A tyrosine in a surface loop is the landmark of this site on a bacterial response regulatory domain-containing protein. Beside it lies a helix that displays leucines, an isoleucine and a glycine, with glutamates nearby. The binder is a nanobody, numbered sequentially along its chain rather than by an antibody scheme.

Target sequence: MRVLIVEDEPLIRLGLATAVEEAGYEVVEAGNATEAIRRLEADPQIRLLLTDVDMPGGMDGIALAHHVRDRWPPVRLIVISGKIGVRPGQLPSGARFVSKPYQEPALLAMVAAMAAPDAEAP

Starting nanobody: QVQLQESGGGLVQPGGSLRLSCAASGSISSIDVMGWYRQVPGKERELVATITRGGVPAFADSARGRFTISRGNAKNTVYLQMNNLKPEDTAVYYCWSFWFDGGANMTWGQGTQVTVSS

Modelled complex:
């Protein structure tokens, strides 16, 4: 099970990747949406995307989540946001939302739920 | 809200040893990952070593076999033991830490100079 973590701050990305790896998953990192798409194009073993919607650049995390849903339907989606105004209805079908503020157990519980073999059916 | 203080840097001859310490303070009860980066002027900071709350270390290739990292759980303290130091290890060494509190958080220390020179 390979998880793609999309986070623009390199040290936050390292910390997130370390925590998810310690929970038993292989991790692939991307610093922006363009890199995330390249990772997905190169690696069919990526089954879960974890992205922060507040990324700078040409495509935000919500736009990335929709793009991934369209191009890679089996890939499951977790979206993190602290933005006022981001609502669950703005997410692609089947995506799960982690609102800031959050703590590590809640994030890892979501990863585990989305990584489970039966997770594709919401 | 977390502050990091490094100590233990200094001048040492090639082949020598130094032990760096970093203590975290503030209103946080635990830190998930602590570690060390280093920076030579004009270059980007590079990873040296990390250690998890559970004590699992990781090292960059340049540090593997010469450096060890350990963690003092009761004080949110990390130690970097550097042995067989070489001139290319000369840099400012920065402590950093990562923790979850309302989200993912990190901070840097102010840095400590390590100089390896004959």
């Amino acid at each position: 099970m390979r998880v793609l973590i999309v986070e623009d701050e390199p040290l936050i990305r390292l910390g997130l990747a370390t925590a998810v790896e310690e929970a038993g998953y292989e991790v692939v990192e991307a610093g922006n949406a363009t890199e995330a798409i390249r990772r997905l194009e190169a690696d069919p073993q990526i089954r879960l995307l974890l992205t922060d919607v507040d990324m700078p650049g040409g495509m935000d995390g919500i736009a990335l989540a929709h793009h991934v849903r369209d191009r890679w339907p089996p890939v499951r989606l977790i979206v993190i946001s602290g933005k006022i105004g981001v609502r669950p209805g703005q997410l692609p079908s089947g995506a799960r939302f982690v609102s800031k503020p959050y703590q590590e157990p809640a994030l890892l519980a979501m990863v585990a739920a989305m990584a489970a073999p039966d997770a594709e059916a919401p | 809200q977390v502050q990091l203080q490094e100590s233990g840097g200094g001048l040492v001859q090639p082949g020598g040893s130094l032990r760096l310490s970093c203590a975290a303070s503030g209103s946080i009860s635990s830190i998930d990952v602590m570690g060390w980066y280093r920076q030579v002027p004009g270059k980007e900071r590079e990873l040296v070593a990390t250690i998890t709350r559970g004590g699992v270390p990781a090292f960059a290739d340049s540090a593997r076999g010469r450096f060890t990292i350990s963690r003092g759980n009761a004080k949110n303290t990390v130690y970097l033991q550097m042995n067989n130091l070489k001139p290319e290890d000369t840099a400012v060494y920065y402590c950093w830490s990562f923790w979850f509190d309302g989200g993912a958080n990190m901070t840097w220390g102010q840095g400590t100079q390590v100089t390896v020179s004959s």

Every structure here is modelled, and every effect on binding is a computed judgement of that model, not a measurement.

At the start, binder CDR3 residues W96, F98, F100, A104 and M106 cover the target's hydrophobic stretch from L11 to A19. Binder D101, G102 and G103 hydrogen-bond to the target loop carrying Y102 and Q103. Each round is compared with the parent, the best design up to that point.

## Round 1: position 104

A to W at position 104 in CDR3 is predicted to be deleterious. The alanine packs against target I12 and L16, whereas the variant has no reliable binding pose. The indole may be too bulky for this spot, and the starting design remains the parent.

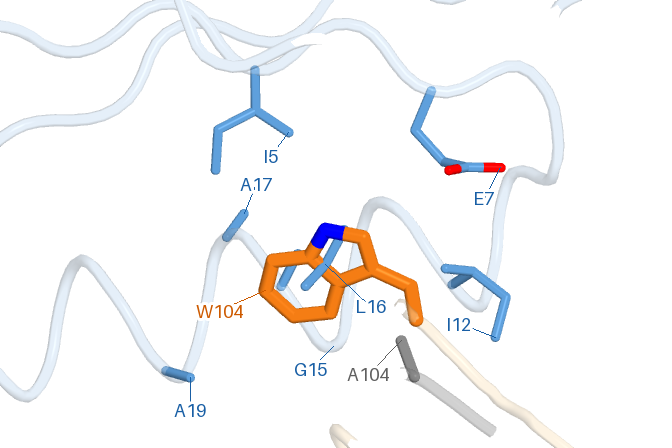
A to W at 104, overlaid on the parent's pose near target I12, G15 and L16, with the old side chain gray, the new one orange and target residues blue. Only one of the repeated predictions is pictured each time, with dashes for its possible hydrogen bonds; the discussion ignores those that don't recur across predictions.

## Round 2: positions 52, 100 and 106

Together, T to N at position 52 in CDR2, F to I at 100 and M to L at 106 in CDR3 give a better predicted binder. N52 preserves the hydrogen bond to target E22, and L106 still covers target L11 and I12. I100 gives up the phenylalanine's contacts with target L16, A19 and L107, lying instead along Y102, Q103 and E104. Binder R53 gains a backbone hydrogen bond to target E22, though binder D32 also approaches that like charge. No substitution can be credited alone, and all three carry forward.

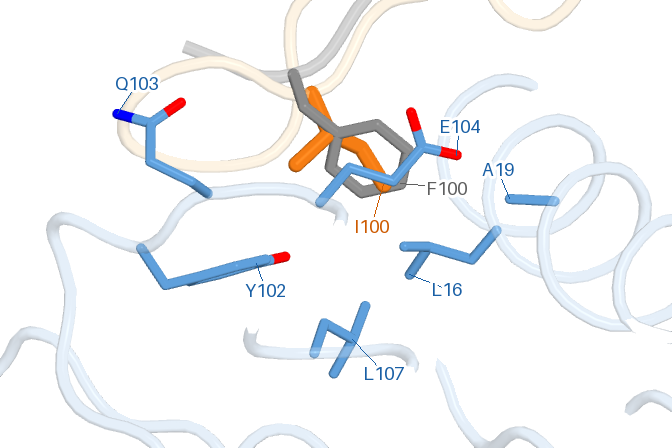
F to I at 100, with target L16, A19, Y102, Q103, E104 and L107.

## Round 3: position 104

A to I at position 104 is strongly disfavored by the calculation. In this parent the alanine rests on target I12, and with isoleucine the complex cannot be placed with confidence. That leaves no contacts to explain the result, and the substitution is dropped.

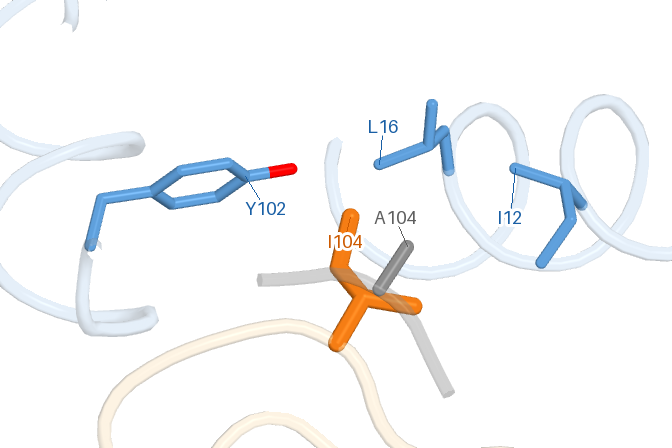
A to I at 104, overlaid on the parent's pose beside target I12, L16 and Y102.

## Round 4: position 101

D to T at position 101 in CDR3 is predicted to weaken binding greatly. The aspartate hydrogen-bonds to target Q103, while the threonine variant finds no dependable pose. A branched hydroxyl side chain may replace the carboxylate poorly or alter the loop's shape. D101 stays.

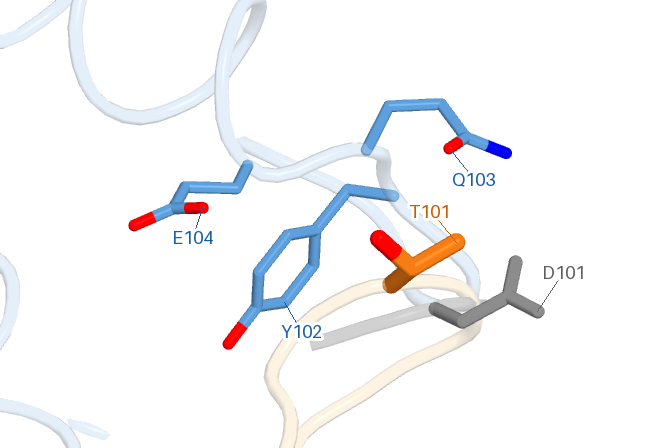
D to T at 101, with target Y102, Q103 and E104.

## Round 5: position 32

D to G at position 32 in CDR1 is predicted to be beneficial. The aspartate sits near target E22 and E104, and the glycine makes no lasting target contact, so relief of charge repulsion is the likely reason. Binder A104 regains target L16, while binder N52 loses its hydrogen bond to target E22. This variant becomes the parent.

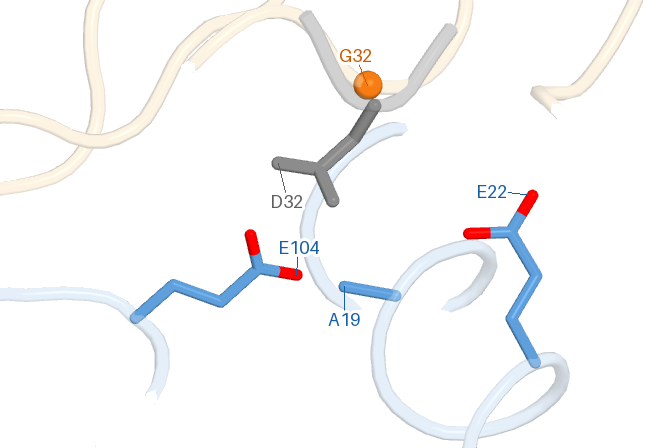
D to G at 32, with target A19, E22 and E104.

## Round 6: position 98

F to A at position 98 in CDR3 gives a poorer predicted binder. The ring lies across target I12, G15 and L16, where the glycine's lack of a side chain presumably leaves room for a flat group. Alanine only grazes target L11 and G15. Added packing by binder I100 and W108 apparently fails to compensate, and F98 is retained.

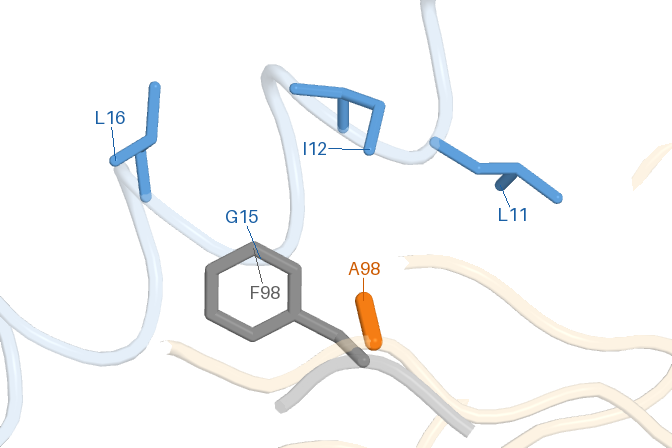
F to A at 98, with target L11, I12, G15 and L16.

## Round 7: positions 98, 101 and 103

The calculation disfavors the CDR3 combination of F to W at position 98, D to H at 101 and G to W at 103. The pose shifts. W98 keeps target I12 and G15 but misses L16, and H101 merely brushes target Q103. W103 packs along target P101 to Q103, replacing the glycine's backbone hydrogen bond to Y102, while binder I100 loses target Y102 and Q103. The cost cannot be assigned to one substitution, and none is kept.

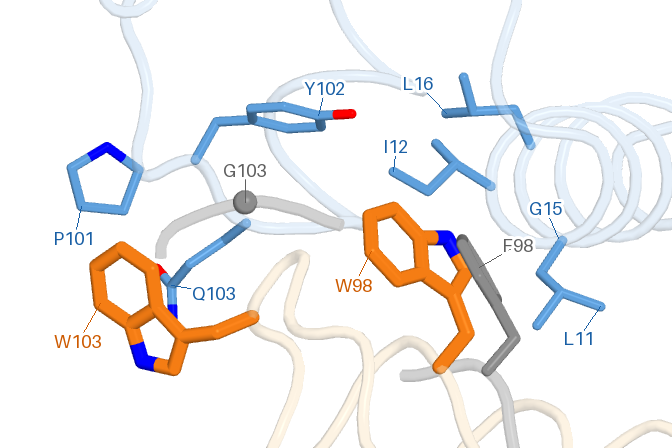
F to W at 98 and G to W at 103, with target I12, G15, L16 and P101 to Q103.

## Round 8: positions 98, 103 and 104

F to S at position 98, G to S at 103 and A to G at 104 are jointly predicted to be highly deleterious. No trustworthy pose emerges. The set strips away nonpolar groups that cover target I12 and L16, a plausible cause that is not isolated here. The parent stands.

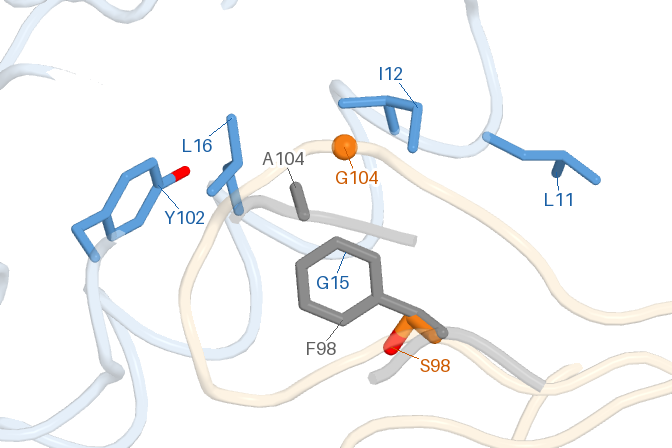
F to S at 98 and A to G at 104, overlaid on the parent's pose near target I12, G15, L16 and Y102.

## Round 9: position 104

With A to N at position 104, the design is a much poorer predicted binder. The asparagine still contacts target I12 and L16 and adds a hydrogen bond to target Y102, but binder D101 loses its bond to target Q103. Burying an amide against nonpolar side chains may cost more than the new bond returns. The substitution is discarded.

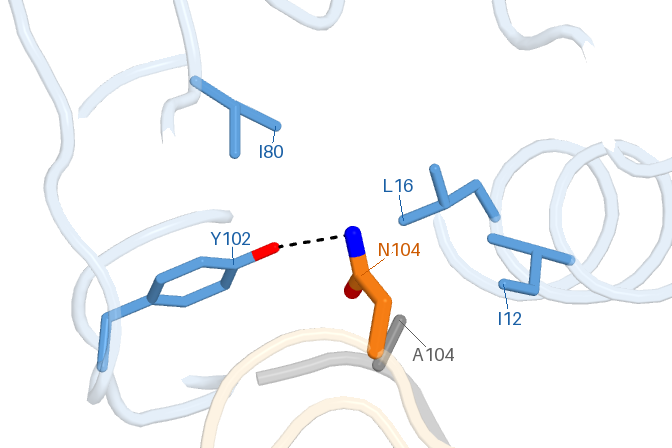
A to N at 104, with target I12, L16, I80 and Y102.

## Round 10: position 103

G to S at position 103 is predicted to be neutral. The glycine's backbone hydrogen bond to target Y102 gives way to light contact with target K100 and Y102, suggesting that this particular bond is dispensable. The parent keeps its glycine.

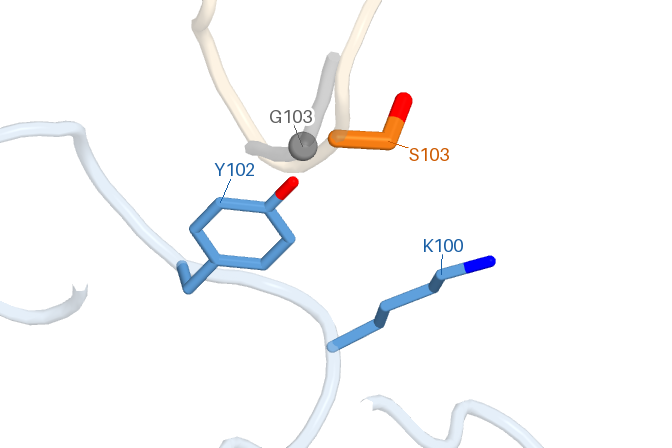
G to S at 103, with target K100 and Y102.

## Round 11: position 33

V to Q at position 33 in CDR1 is predicted to weaken binding. Valine packs on target T18, and glutamine keeps that contact, hydrogen-bonds to it and reaches target L14. These additions do not explain the loss, though ordering a flexible polar chain may carry a cost. V33 remains.

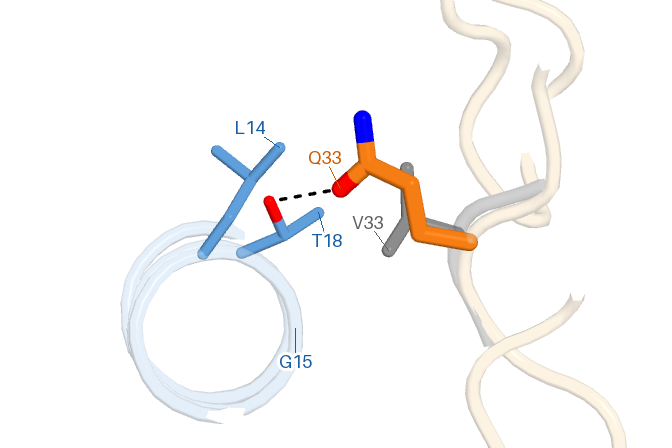
V to Q at 33, with target L14, G15 and T18.

## Round 12: position 52

N to Y at position 52 is disfavored by the calculation. The asparagine lies against target E22, whereas the tyrosine settles on target T18, and binder A104 loses target L16. A compact polar residue seems better suited to this edge, so N52 is kept.

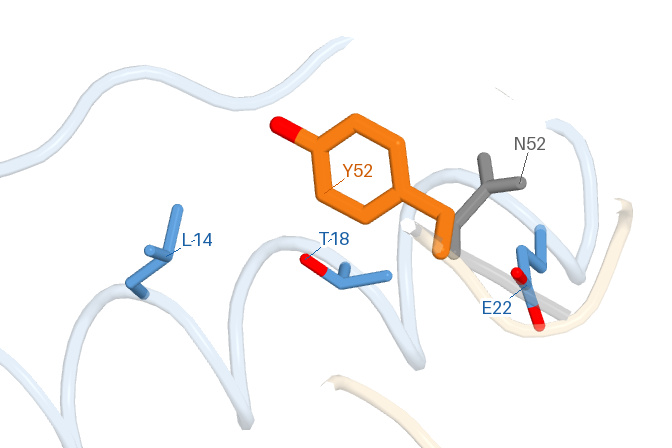
N to Y at 52, with target L14, T18 and E22.

## Round 13: positions 98, 100 and 104

Combining F to A at position 98, I to T at 100 and A to P at 104 is predicted to weaken binding severely. The model yields no convincing complex. Removing the ring is already unfavorable alone, and a more polar residue facing target Y102 or a proline constraining CDR3 could add to the cost. All three are dropped.

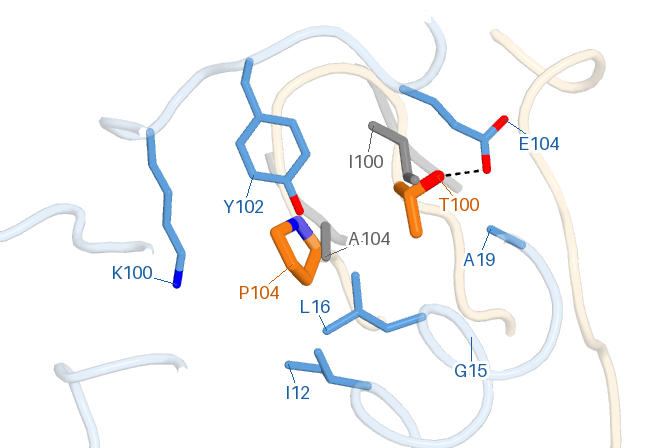
I to T at 100 and A to P at 104, with target I12, L16, Y102 and E104.

## Round 14: position 54

G to R at position 54 in CDR2 leaves predicted binding about the same. Glycine hardly meets target E22, while arginine packs against it and hydrogen-bonds to its backbone. Such peripheral contacts may gain little over contact with water. The parent is unchanged.

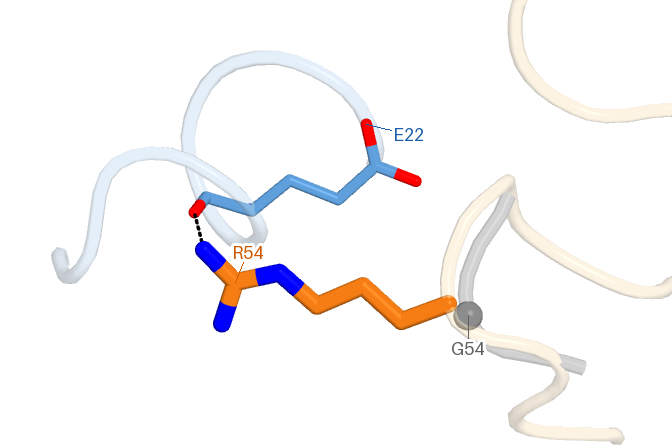
G to R at 54, with target E22.

## Round 15: position 104

A to I at position 104, now in the parent carrying G32, is predicted to strengthen binding. Isoleucine covers target I12 and L16 as alanine does, probably more fully, and binder T50 gains target L14. The same substitution fares very poorly in round 3, whose parent differs only in having D32. The contacts do not explain this reversal, but the predicted benefit evidently depends on the background. I104 carries forward.

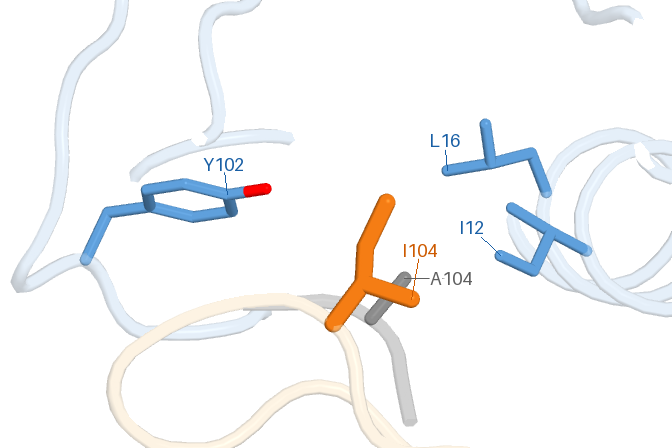
A to I at 104, with target I12, L16 and Y102.

## Round 16: positions 54, 98 and 106

G to A at position 54, F to L at 98 and L to I at 106 together make a far poorer predicted binder. The variant has no well-defined pose. Two of the substitutions reshape the side chains around target I12, which hints that hydrophobicity alone is insufficient, although their effects cannot be separated. The parent is retained.

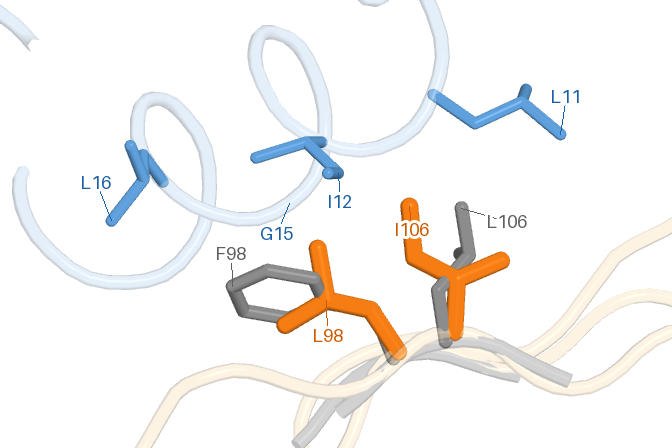
F to L at 98 and L to I at 106, overlaid on the parent's pose at target L11, I12, G15 and L16.

## Round 17: position 98

F to I at position 98 is predicted to be strongly deleterious. Isoleucine keeps target I12 and G15 but trades L16 for L11, and binder I100 loses target Y102 and Q103. Like alanine, it fails to reach L16, suggesting that the ring's length and flatness matter. F98 stays.

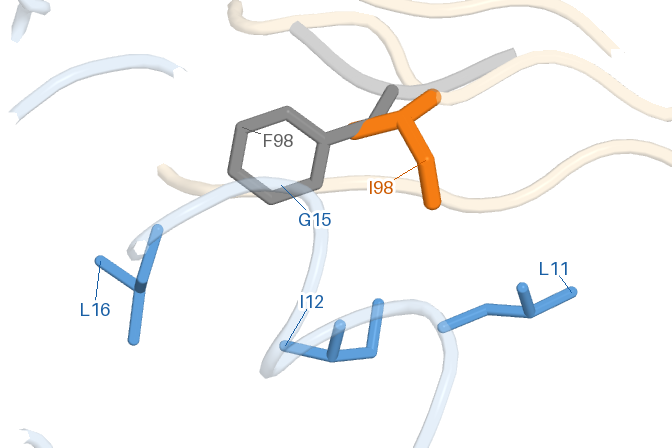
F to I at 98, with target L11, I12, G15 and L16.

## Round 18: position 103

The calculation heavily disfavors G to N at position 103. The parent's backbone pairs with target Y102 here, while the variant cannot be positioned reliably. Since serine loses that bond without penalty in an earlier parent, the larger side chain may be the difficulty. The substitution is not adopted.

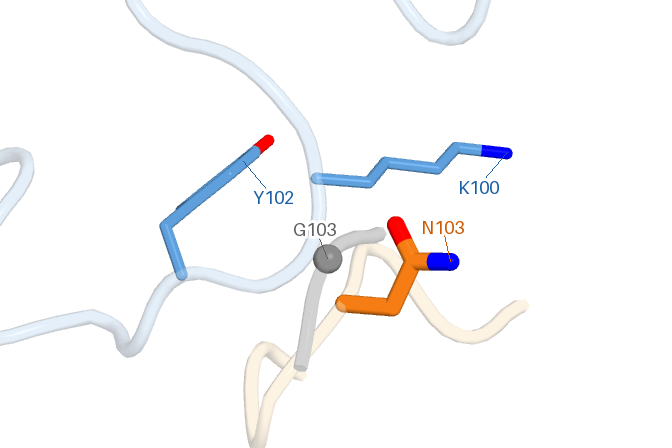
G to N at 103, with target K100 and Y102.

## What the predictions favor

The best design comes from round 15 and is a far better predicted binder than the start, with a confidently modelled interface. It carries D to G at 32, T to N at 52, F to I at 100, A to I at 104 and M to L at 106.

Final nanobody: QVQLQESGGGLVQPGGSLRLSCAASGSISSIGVMGWYRQVPGKERELVATINRGGVPAFADSARGRFTISRGNAKNTVYLQMNNLKPEDTAVYYCWSFWIDGGINLTWGQGTQVTVSS

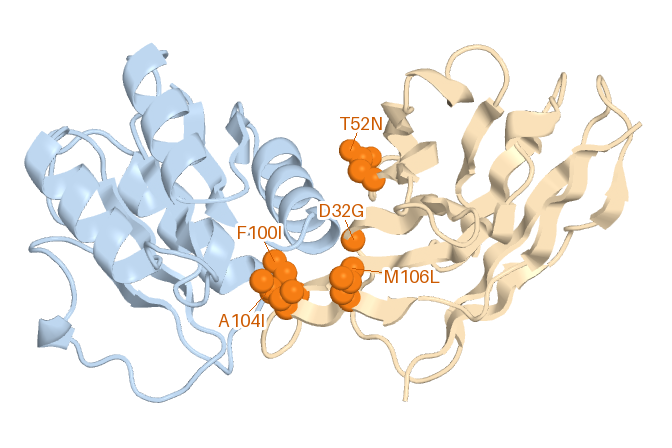
The final complex, with the target pale blue, the binder pale orange and side chains that differ from the start as orange spheres.

The predictions favor a closely fitted nonpolar cover for the target helix. Binder F98 spans target I12, G15 and L16, and no design replacing it does as well as its parent. Binder I104 and L106 flank it, while binder Y37, T50 and W96 cover target L11 and L14, and V33 rests on target T18. Position 104 suits alanine or, once D32 is gone, isoleucine, but neither tryptophan nor asparagine is favored.

Along the target's Y102 loop, the favored arrangement has binder I100 for packing, D101 for a hydrogen bond to target Q103, and G102 and a small residue at 103 for close backbone approach. Near target E22 and E104, where binder R53 forms modelled salt bridges, the calculation prefers a compact residue at 52 and no acid at 32. It argues against losing the ring at 98, crowding 103, or introducing amides at 33 or 104, even when they add a hydrogen bond.